# Sequence Changes in a Nanobody Directed at an NfeD-like C-terminal Domain

Target, NfeD-like C-terminal domain-containing protein from Sulfobacillus: MSYRPSIDRLTGQSGTVIDTVPGERRGTGVVRVSGELWTAETDWPEALLPQTPVLVVGRSGLRLSVLPERGGSNEAN

Starting nanobody, numbered sequentially along the chain: QVQLQESGGGLVQPGGSLRLSCAASGSGSSLDIAGWYRQVPGKERELVATIGEDGNILFADSARGRFTISRGNAKNTVYLQMNNLKPEDTAVYYCWSNYGDGSDFITWGQGTQVTVSS

Modelled complex:
């Protein structure tokens, strides 16, 4: 009995930033999801730096929208 | 344009429970993927939980086992049931979603405060 439905969709999957994803949709970067590289953008206020864990929250053609599991890596206050 | 409205936040004692709601307005379409972030004052925002259009769920480690996420009947509402709340869960909780066919940008709610304190 399957615990979850087949996971053949990208939305809802985790990934990792490979090339910086500029914040506020100011440009695109690259993420790795399930071993494949994707162009990515984000609505997050800050840029997502390499190695940041992300969640895929949308897809438009060859472009993914992502959000970080945590907001930025360089601010604590 | 879709707007998201959170509700259900408030003050609760440790060990208590709260149910947060996120309702889409101004839209006739279902939310595709939705979820919750939280932000502790002075800290970075952190993912709490997501639910996909097929019901797939992802939890952050901090939420696993204590929180559940679900959709309402009309698929324009998402709920976050939070049980066994701890002071560390004190934060502003933000709902977010992409809507329609998943090709659009992300919409954020305005946030609802959850405070866990004796």
């Amino acid at each position: 009995m399957s615990y979850r439905p087949s996971i053949d969709r990208l939305t809802g999957q985790s990934g990792t930033v490979i090339d910086t994803v500029p914040g506020e949709r100011r440009g695109t970067g690259v993420v790795r999801v399930s071993g494949e590289l994707w162009t990515a953008e984000t609505d997050w206020p800050e840029a997502l730096l390499p190695q940041t864990p992300v969640l895929v929250v949308g897809r438009s053609g060859l472009r993914l929208s992502v959000l970080p599991e945590r907001g930025g890596s360089n601010e604590a206050n | 344009q879709v707007q998201l409205q959170e509700s259900g936040g408030g003050l609760v004692q440790p060990g208590g429970s709260l149910r947060l709601s996120c309702a889409a307005s101004g839209s006739g379409s279902s939310l595709d993927i939705a979820g919750w972030y939280r932000q502790v004052p002075g800290k970075e925002r952190e993912l709490v939980a997501t639910i996909g259009e097929d019901g797939n769920i992802l939890f952050a480690d901090s939420a696993r086992g204590r929180f559940t996420i679900s959709r309402g009947n009309a698929k324009n509402t998402v709920y976050l049931q939070m049980n066994n709340l701890k002071p560390e869960d004190t934060a502003v909780y933000y709902c977010w979603s992409n809507y329609g066919d998943g090709s659009d940008f992300i919409t954020w709610g305005q946030g609802t405060q959850v405070t866990v304190s004796s």

All structures and all effects on binding described here were computed by a structure prediction model; none was measured in a laboratory.

## CDR loops facing Val57 and Arg9

Affinity annotation (p.Asn98Val): no predicted departure from the parent sequence, here the starting nanobody. Asn98, in CDR3, had used its side chain to hydrogen-bond to the backbone of target Val57. Valine cannot make that bond, though it offers a greasy surface to a greasy neighbor. The mutant's pose was too uncertain to show which effect mattered. The parent sequence stayed as it was.

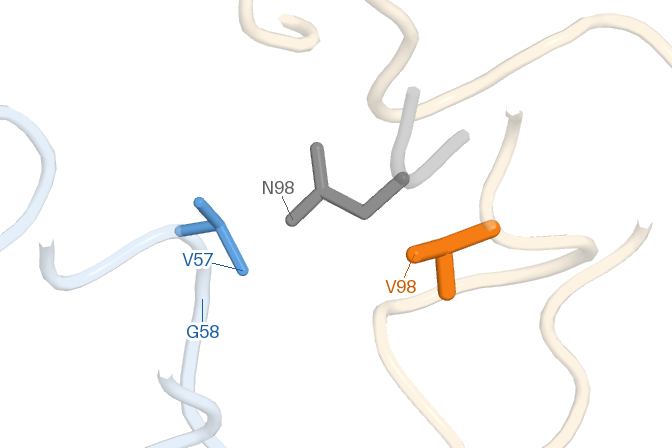
Close-up of p.Asn98Val near target residues Val57 and Gly58, with the old side chain in gray, the new one in orange and the target in blue. Each close-up shows one of several predicted models, with close polar atoms joined by dashes; some don't hold up in repeat predictions, and the text doesn't count them.

p.Ile33Tyr, p.Leu58Gln and p.Phe105Trp, and their combined consequence for complex formation with the target: no predicted difference. In the parent sequence, CDR1 residue Ile33 packed on target Thr11 and Val57, CDR2 residue Leu58 made only fleeting contact with Gly12, Ser14 and Leu55, and CDR3 residue Phe105 lay against Arg25. The new side chains could not be placed reliably, so their separate effects remained unknown. None was carried forward.

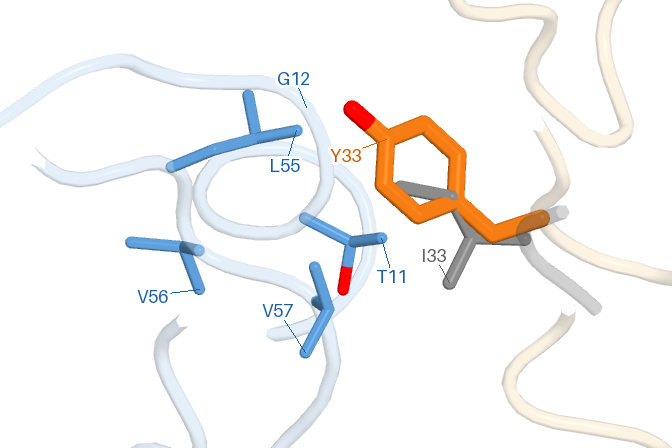
Close-up of p.Ile33Tyr with target residues Thr11, Gly12, Leu55, Val56 and Val57.

Mutant p.Asp54Gly, p.Gly102Ser and p.Ile106Pro, set against the parent sequence: predicted equivalent. Asp54, in CDR2, had formed a salt bridge with target Arg9, which glycine, lacking a charged side chain, cannot do. In CDR3, Gly102 had no lasting target contact, whereas Ile106 packed on Asp43 and Val57 and hydrogen-bonded to Asp43 through its backbone. With no trustworthy pose for the mutant, the contacts did not explain the unchanged ranking. The parent sequence was retained.

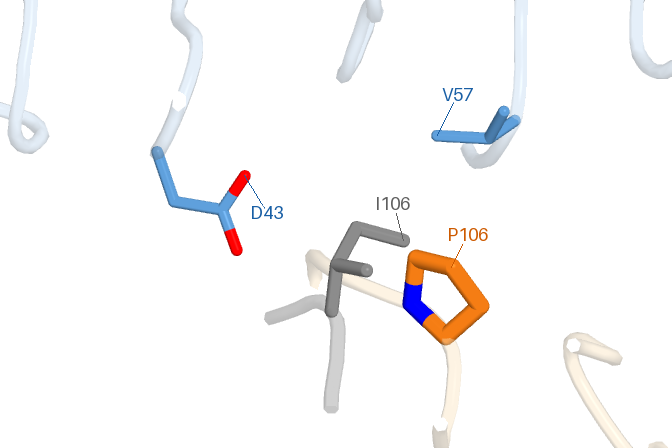
Close-up of p.Ile106Pro with target residues Asp43 and Val57.

The p.Tyr99Phe mutant was built from the parent sequence. Toward the target, it was predicted to be neither stronger nor weaker. This CDR3 residue had no steady target contact before or after the change, which removed only the tyrosine hydroxyl. Elsewhere, the salt bridge between binder Asp54 and target Arg9 disappeared from the model, yet the ranking held. The change was not adopted.

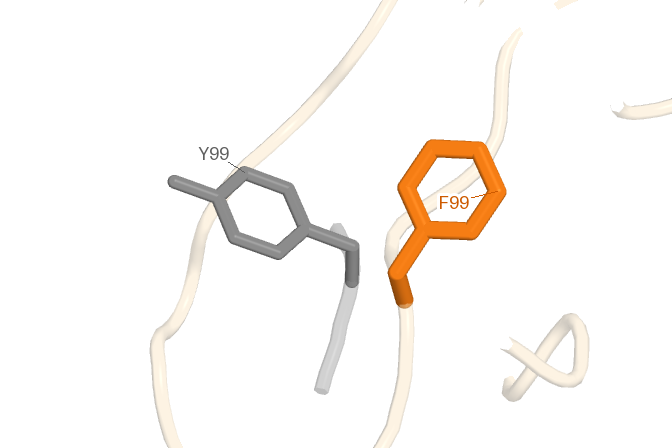
Close-up of p.Tyr99Phe, with no target residue close enough to be drawn.

## The CDR2 turn

p.Gly55Asp was likely a wash, according to the prediction. Glycine at this CDR2 position had no steady contact with the target, and neither did the aspartate that replaced it. The added negative charge probably had little influence because it found no partner. The parent sequence did not change.

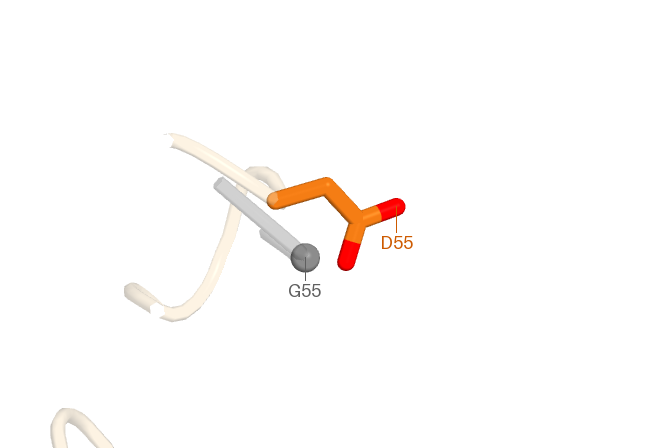
Close-up of p.Gly55Asp, with no target residue close enough to be drawn.

Against the target, the p.Gly52Thr mutant was predicted to perform better than the parent sequence. Gly52, in CDR2, had made no steady contact, while Thr52 packed on target Thr11. A plausible reason is that threonine supplied a side chain where glycine had none. The salt bridge from Asp54 to Arg9 was absent from this model, so the gain did not depend on it. Thr52 was carried into the new parent sequence.

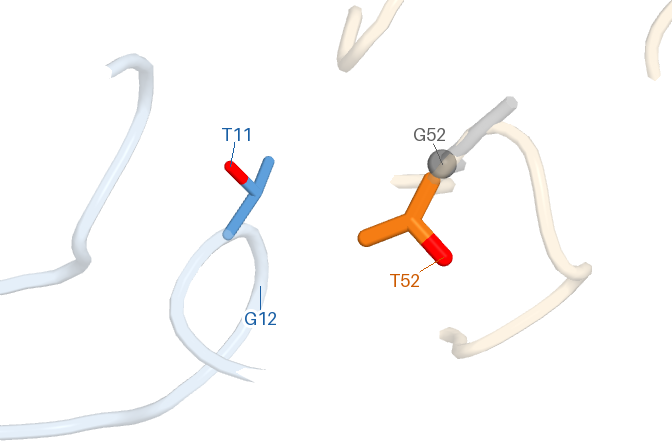
Close-up of p.Gly52Thr with target residues Thr11 and Gly12.

## CDR3 against Asp43, Val57 and Leu67

Affinity annotation (p.Gly102Lys, p.Asp104Glu and p.Ile106Leu): a predicted decline from the parent sequence. Gly102 had no steady contact. Asp104 formed a salt bridge with target Arg25, packed on Ser65 and hydrogen-bonded to both through its backbone, though it also sat near the like-charged Glu41. Ile106 packed on Asp43, Val57 and Leu67, with a backbone hydrogen bond to Asp43. The mutant's contacts could not be read with confidence, and the three changes could not be separated. All were dropped.

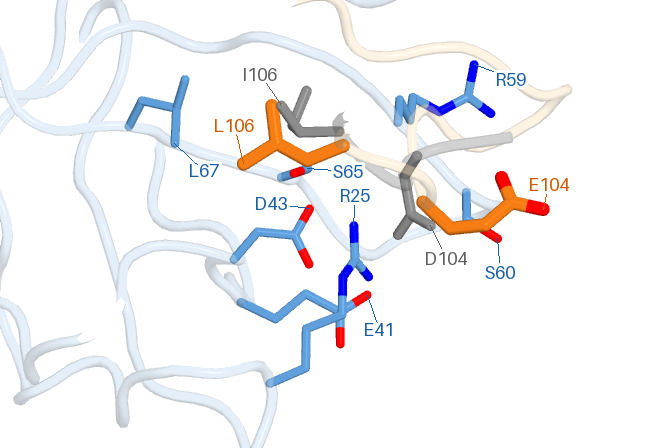
Close-up of p.Asp104Glu and p.Ile106Leu, laid onto the earlier pose, with target residues Arg25, Glu41, Asp43, Arg59, Ser60, Ser65 and Leu67.

p.Asn98Val, now in the Thr52 parent sequence, and its consequence for complex formation with the target: again no predicted difference. Asn98 had hydrogen-bonded through its side chain to the backbone of Val57; Val98 merely grazed that residue. Binder Glu46 gained packing on target Arg70, while Ile106 lost its backbone hydrogen bond to Asp43. These opposing shifts may have offset one another. Asn98 remained in the parent sequence.

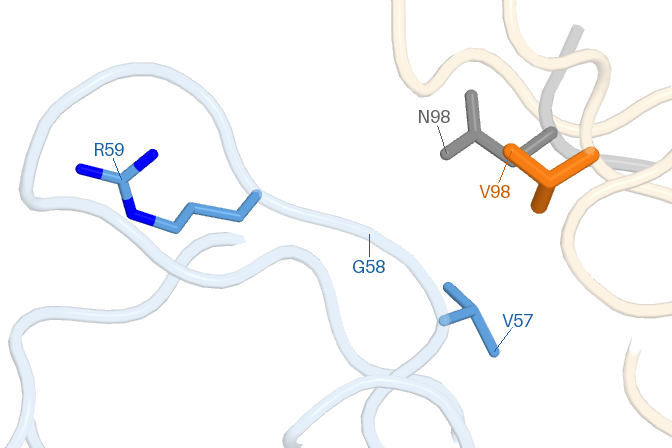
Close-up of p.Asn98Val in the Thr52 parent sequence, with target residues Val57, Gly58 and Arg59.

Mutant p.Ile106Arg, set against the parent sequence: predicted worse. Ile106 had packed on target Asp43, Val57 and Leu67 and hydrogen-bonded to Asp43 through its backbone. Arginine could in principle pair with Asp43, but its long, charged side chain probably suited the greasy Val57 and Leu67 poorly. Its actual contacts were not modelled confidently. The parent sequence kept Ile106.

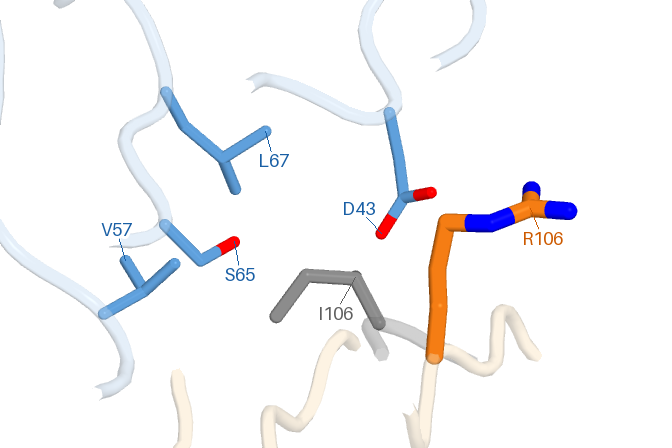
Close-up of p.Ile106Arg, laid onto the earlier pose, with target residues Asp43, Val57, Ser65 and Leu67.

## CDR2 and CDR1 beside Leu55 and Thr11

The p.Thr50Asn mutant was built from the parent sequence. Toward the target, it was predicted to be the weaker binder. Thr50, in CDR2, had packed on target Leu55. Asparagine's more polar side chain was probably a poorer match for leucine, although the new contact could not be modelled reliably. Thr50 was retained.

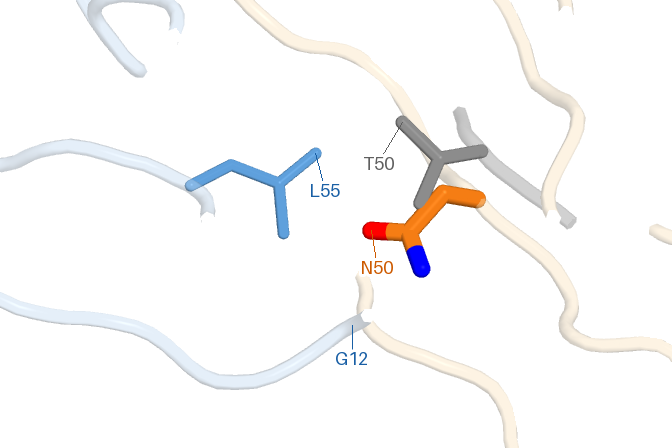
Close-up of p.Thr50Asn with target residues Gly12 and Leu55.

The combination of p.Asp32Ser, p.Thr52Asp and p.Asp104Ala was likely a setback, according to the prediction. CDR1 residue Asp32 had only skimmed target Thr11, whereas Thr52 packed on it. In CDR3, Asp104 had paired with Arg25 and touched Ser65, and alanine would forfeit that salt bridge. With three changes and no dependable pose, the decline could not be assigned to any one of them. The parent sequence was unaltered.

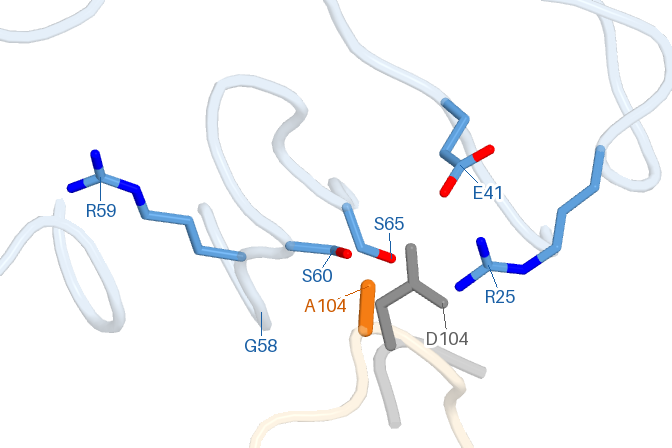
Close-up of p.Asp104Ala with target residues Arg25, Glu41, Gly58, Arg59, Ser60 and Ser65.

## CDR3 near Arg25 and Ser65

Against the target, the p.Phe105Trp mutant was predicted to perform on par with the parent sequence. Phe105 had packed on target Arg25; Trp105 kept that contact and added Asp43. The salt bridge between binder Asp54 and target Arg9 also returned. The two side chains were probably interchangeable because both are large and aromatic. Phe105 stayed.

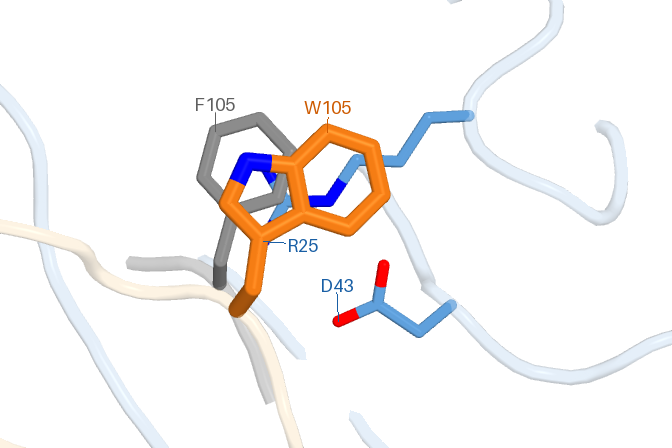
Close-up of p.Phe105Trp with target residues Arg25 and Asp43.

Affinity annotation (p.Glu53Ser, p.Asp104Pro and p.Ile106Pro): a predicted improvement over the parent sequence. Residue 53, in CDR2, had no steady contact in either version. Asp104 gave up its salt bridge with target Arg25, but Pro104 packed on Gly58, Arg59 and Ser60 and kept the backbone hydrogen bond to Ser65. Pro106 still packed on Val57 and Leu67, without the former contacts to Asp43. Phe105, between them, gained packing on Glu41, Asp43 and Ser65, while Trp96 lost its packing on Leu67. Removing a negative charge near Glu41 may have helped, but the changes were not tested separately. All three entered the parent sequence.

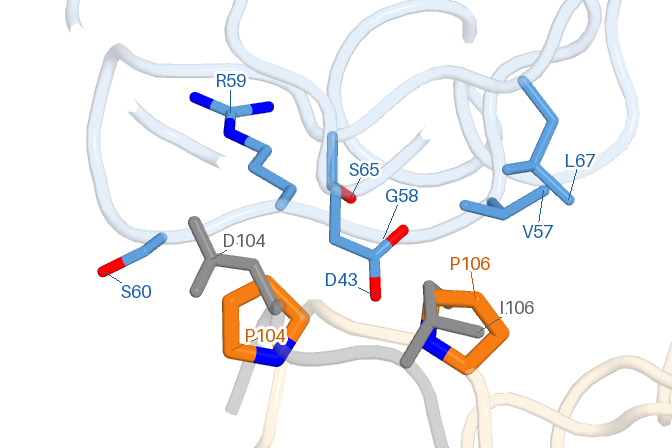
Close-up of p.Asp104Pro and p.Ile106Pro with target residues Asp43, Val57, Gly58, Arg59, Ser60, Ser65 and Leu67.

p.Asp54Gly, p.Pro104Asp and p.Pro106Leu, and their combined consequence for complex formation with the target: a large predicted loss. Asp54 had held a salt bridge with target Arg9, Pro104 had packed on Gly58, Arg59 and Ser60, and Pro106 had packed on Val57 and Leu67. Glycine could not maintain the salt bridge, but the uncertain pose left each change's share of the loss unresolved. The parent sequence kept all three original residues.

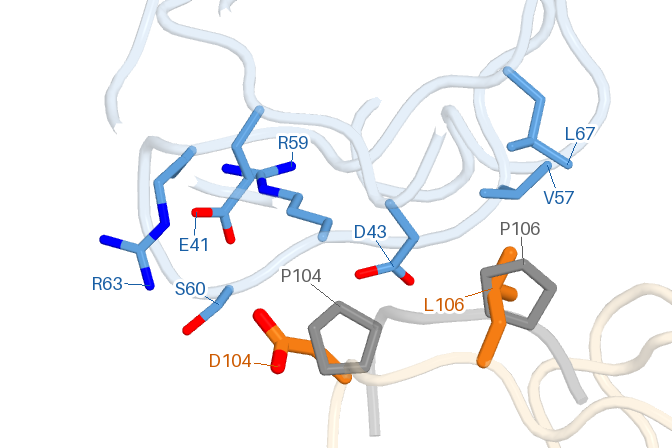
Close-up of p.Pro104Asp and p.Pro106Leu with target residues Glu41, Asp43, Val57, Arg59, Ser60, Arg63 and Leu67.

## The Val57 contact and the surrounding loops

Mutant p.Asn98Val, set against the parent sequence that now carried Pro104 and Pro106: predicted far better. Asn98 had packed on target Val57 and hydrogen-bonded to its backbone; Val98 kept only the packing. Meanwhile, binder Asp32 gained a salt bridge and a backbone hydrogen bond to target Arg9, and Ser53 gained a hydrogen bond to the same residue. Since this change had made no difference in earlier backgrounds, its benefit probably depended on the surrounding sequence. Val98 joined the parent sequence.

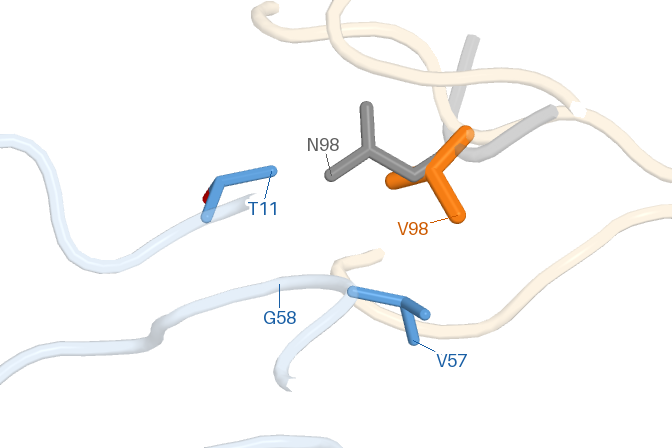
Close-up of p.Asn98Val in the parent sequence with Pro104 and Pro106, with target residues Thr11, Val57 and Gly58.

The p.Ser30Thr, p.Ile57Thr and p.Gly100Val mutant was built from the parent sequence. Toward the target, it was predicted to be the weaker binder. These positions, in CDR1, CDR2 and CDR3 respectively, had no steady target contact before or after. Tyr99 gained packing on Gly58 and a side-chain hydrogen bond to the backbone of Arg59, but Asp32 and Ser53 lost their contacts with Arg9. The responsible change could not be identified, and none was kept.

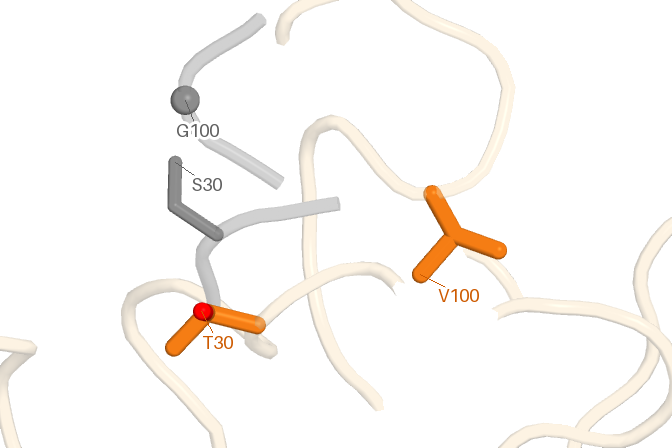
Close-up of p.Ser30Thr and p.Gly100Val, with no target residue close enough to be drawn.

p.Tyr99Phe was likely a setback in this parent sequence, according to the prediction, although it had been neutral in the starting one. Neither side chain held a steady target contact. The contacts of Asp32 and Ser53 with target Arg9 were lost, which may point to an indirect effect. Tyr99 was retained.

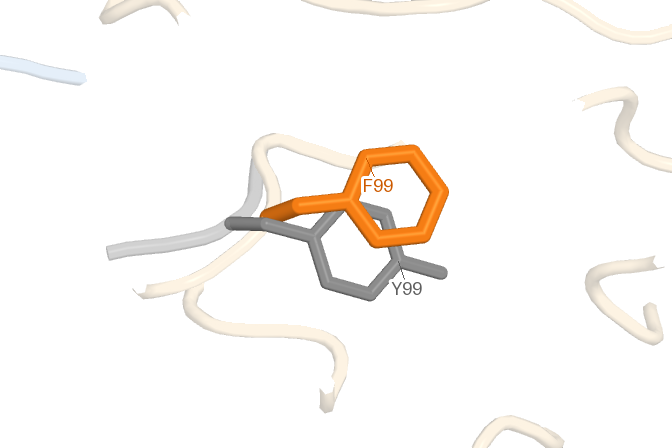
Close-up of p.Tyr99Phe in the parent sequence with Val98, with no target residue close enough to be drawn.

Against the target, the p.Gly102Ser mutant was predicted to perform on par with the parent sequence. Neither glycine nor serine held a steady contact at this CDR3 position. The contacts from Asp32 and Ser53 to Arg9 vanished here too, so their loss alone did not dictate a weaker prediction. Gly102 remained.

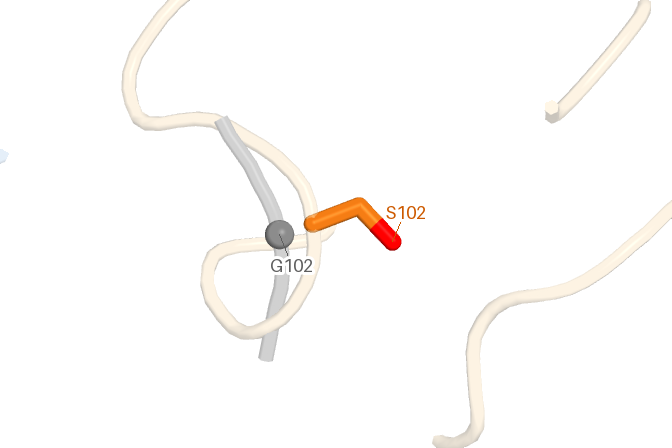
Close-up of p.Gly102Ser, with no target residue close enough to be drawn.

Affinity annotation (p.Phe105Asn): a large predicted decline from the parent sequence. Phe105 had packed on target Arg25, Glu41, Thr42, Asp43 and Ser65. Asn105 packed only on Arg25, while hydrogen-bonding to Glu41 and Ser65. The Arg9 contacts of Asp32 and Ser53 were also lost. Asparagine, smaller and not aromatic, probably could not replace the broad packing of phenylalanine. The parent sequence kept Phe105.

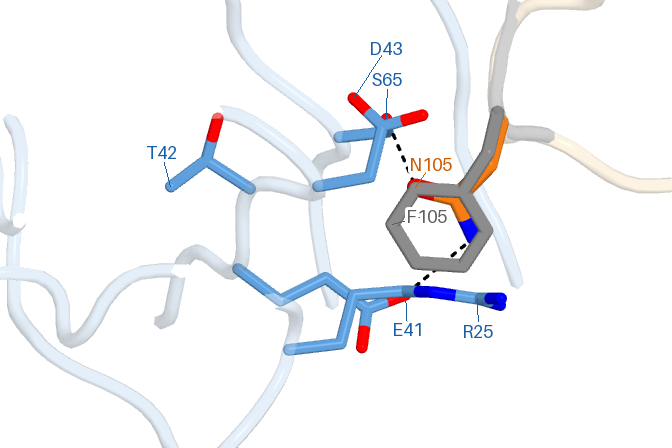
Close-up of p.Phe105Asn with target residues Arg25, Glu41, Thr42, Asp43 and Ser65.

## The complete design

The best design overall carried p.Gly52Thr, p.Glu53Ser, p.Asn98Val, p.Asp104Pro and p.Ile106Pro, and was predicted to be far better than the starting nanobody: QVQLQESGGGLVQPGGSLRLSCAASGSGSSLDIAGWYRQVPGKERELVATITSDGNILFADSARGRFTISRGNAKNTVYLQMNNLKPEDTAVYYCWSVYGDGSPFPTWGQGTQVTVSS

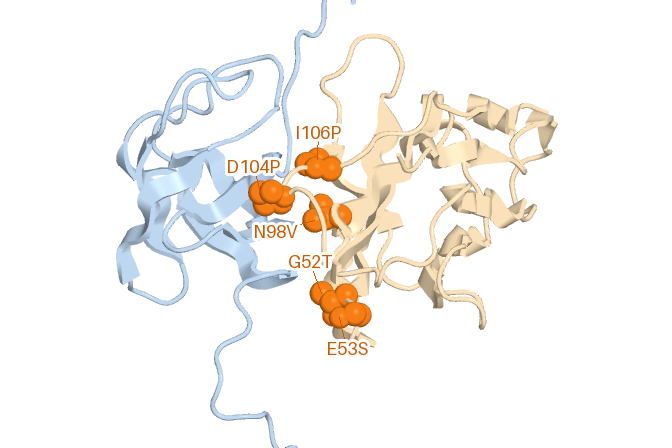
The whole final complex, with the target in pale blue, the binder in pale orange and the side chains that differ from the start as orange spheres.

## What this target wants from a binder

The predictions favor a large aromatic side chain at binder position 105, facing target Arg25 and Asp43. Phenylalanine and tryptophan ranked alike, whereas asparagine was much worse despite its new hydrogen bonds.

Around target Leu55, Val57 and Leu67, they favor compact or greasy side chains: Thr50, Val98, Pro106 and the untested Trp96. Asparagine at 50 and arginine at 106 are best avoided. Valine at 98 helped only alongside the later CDR3 sequence. Proline at 104 and 106 arrived together with Ser53, so their individual value remains open, as does the harm from leucine at 106, which was tried only in combinations.

Target Arg9 and Arg70 call for negative charge, modelled here as Asp32 and Asp54 for the former and Glu46 for the latter. The Arg9 contacts came and went without always changing the ranking, so they look supportive rather than decisive. Threonine at 52 was favored over glycine when tested alone.

Framework residues Tyr37, Glu44, Arg45, Leu47 and Trp108 also line the modelled interface, but were never varied; keeping them is a cautious choice. Finally, positions without direct contact still deserve care: Tyr99 became sensitive to change only in the later background, while serine at 102 remained neutral.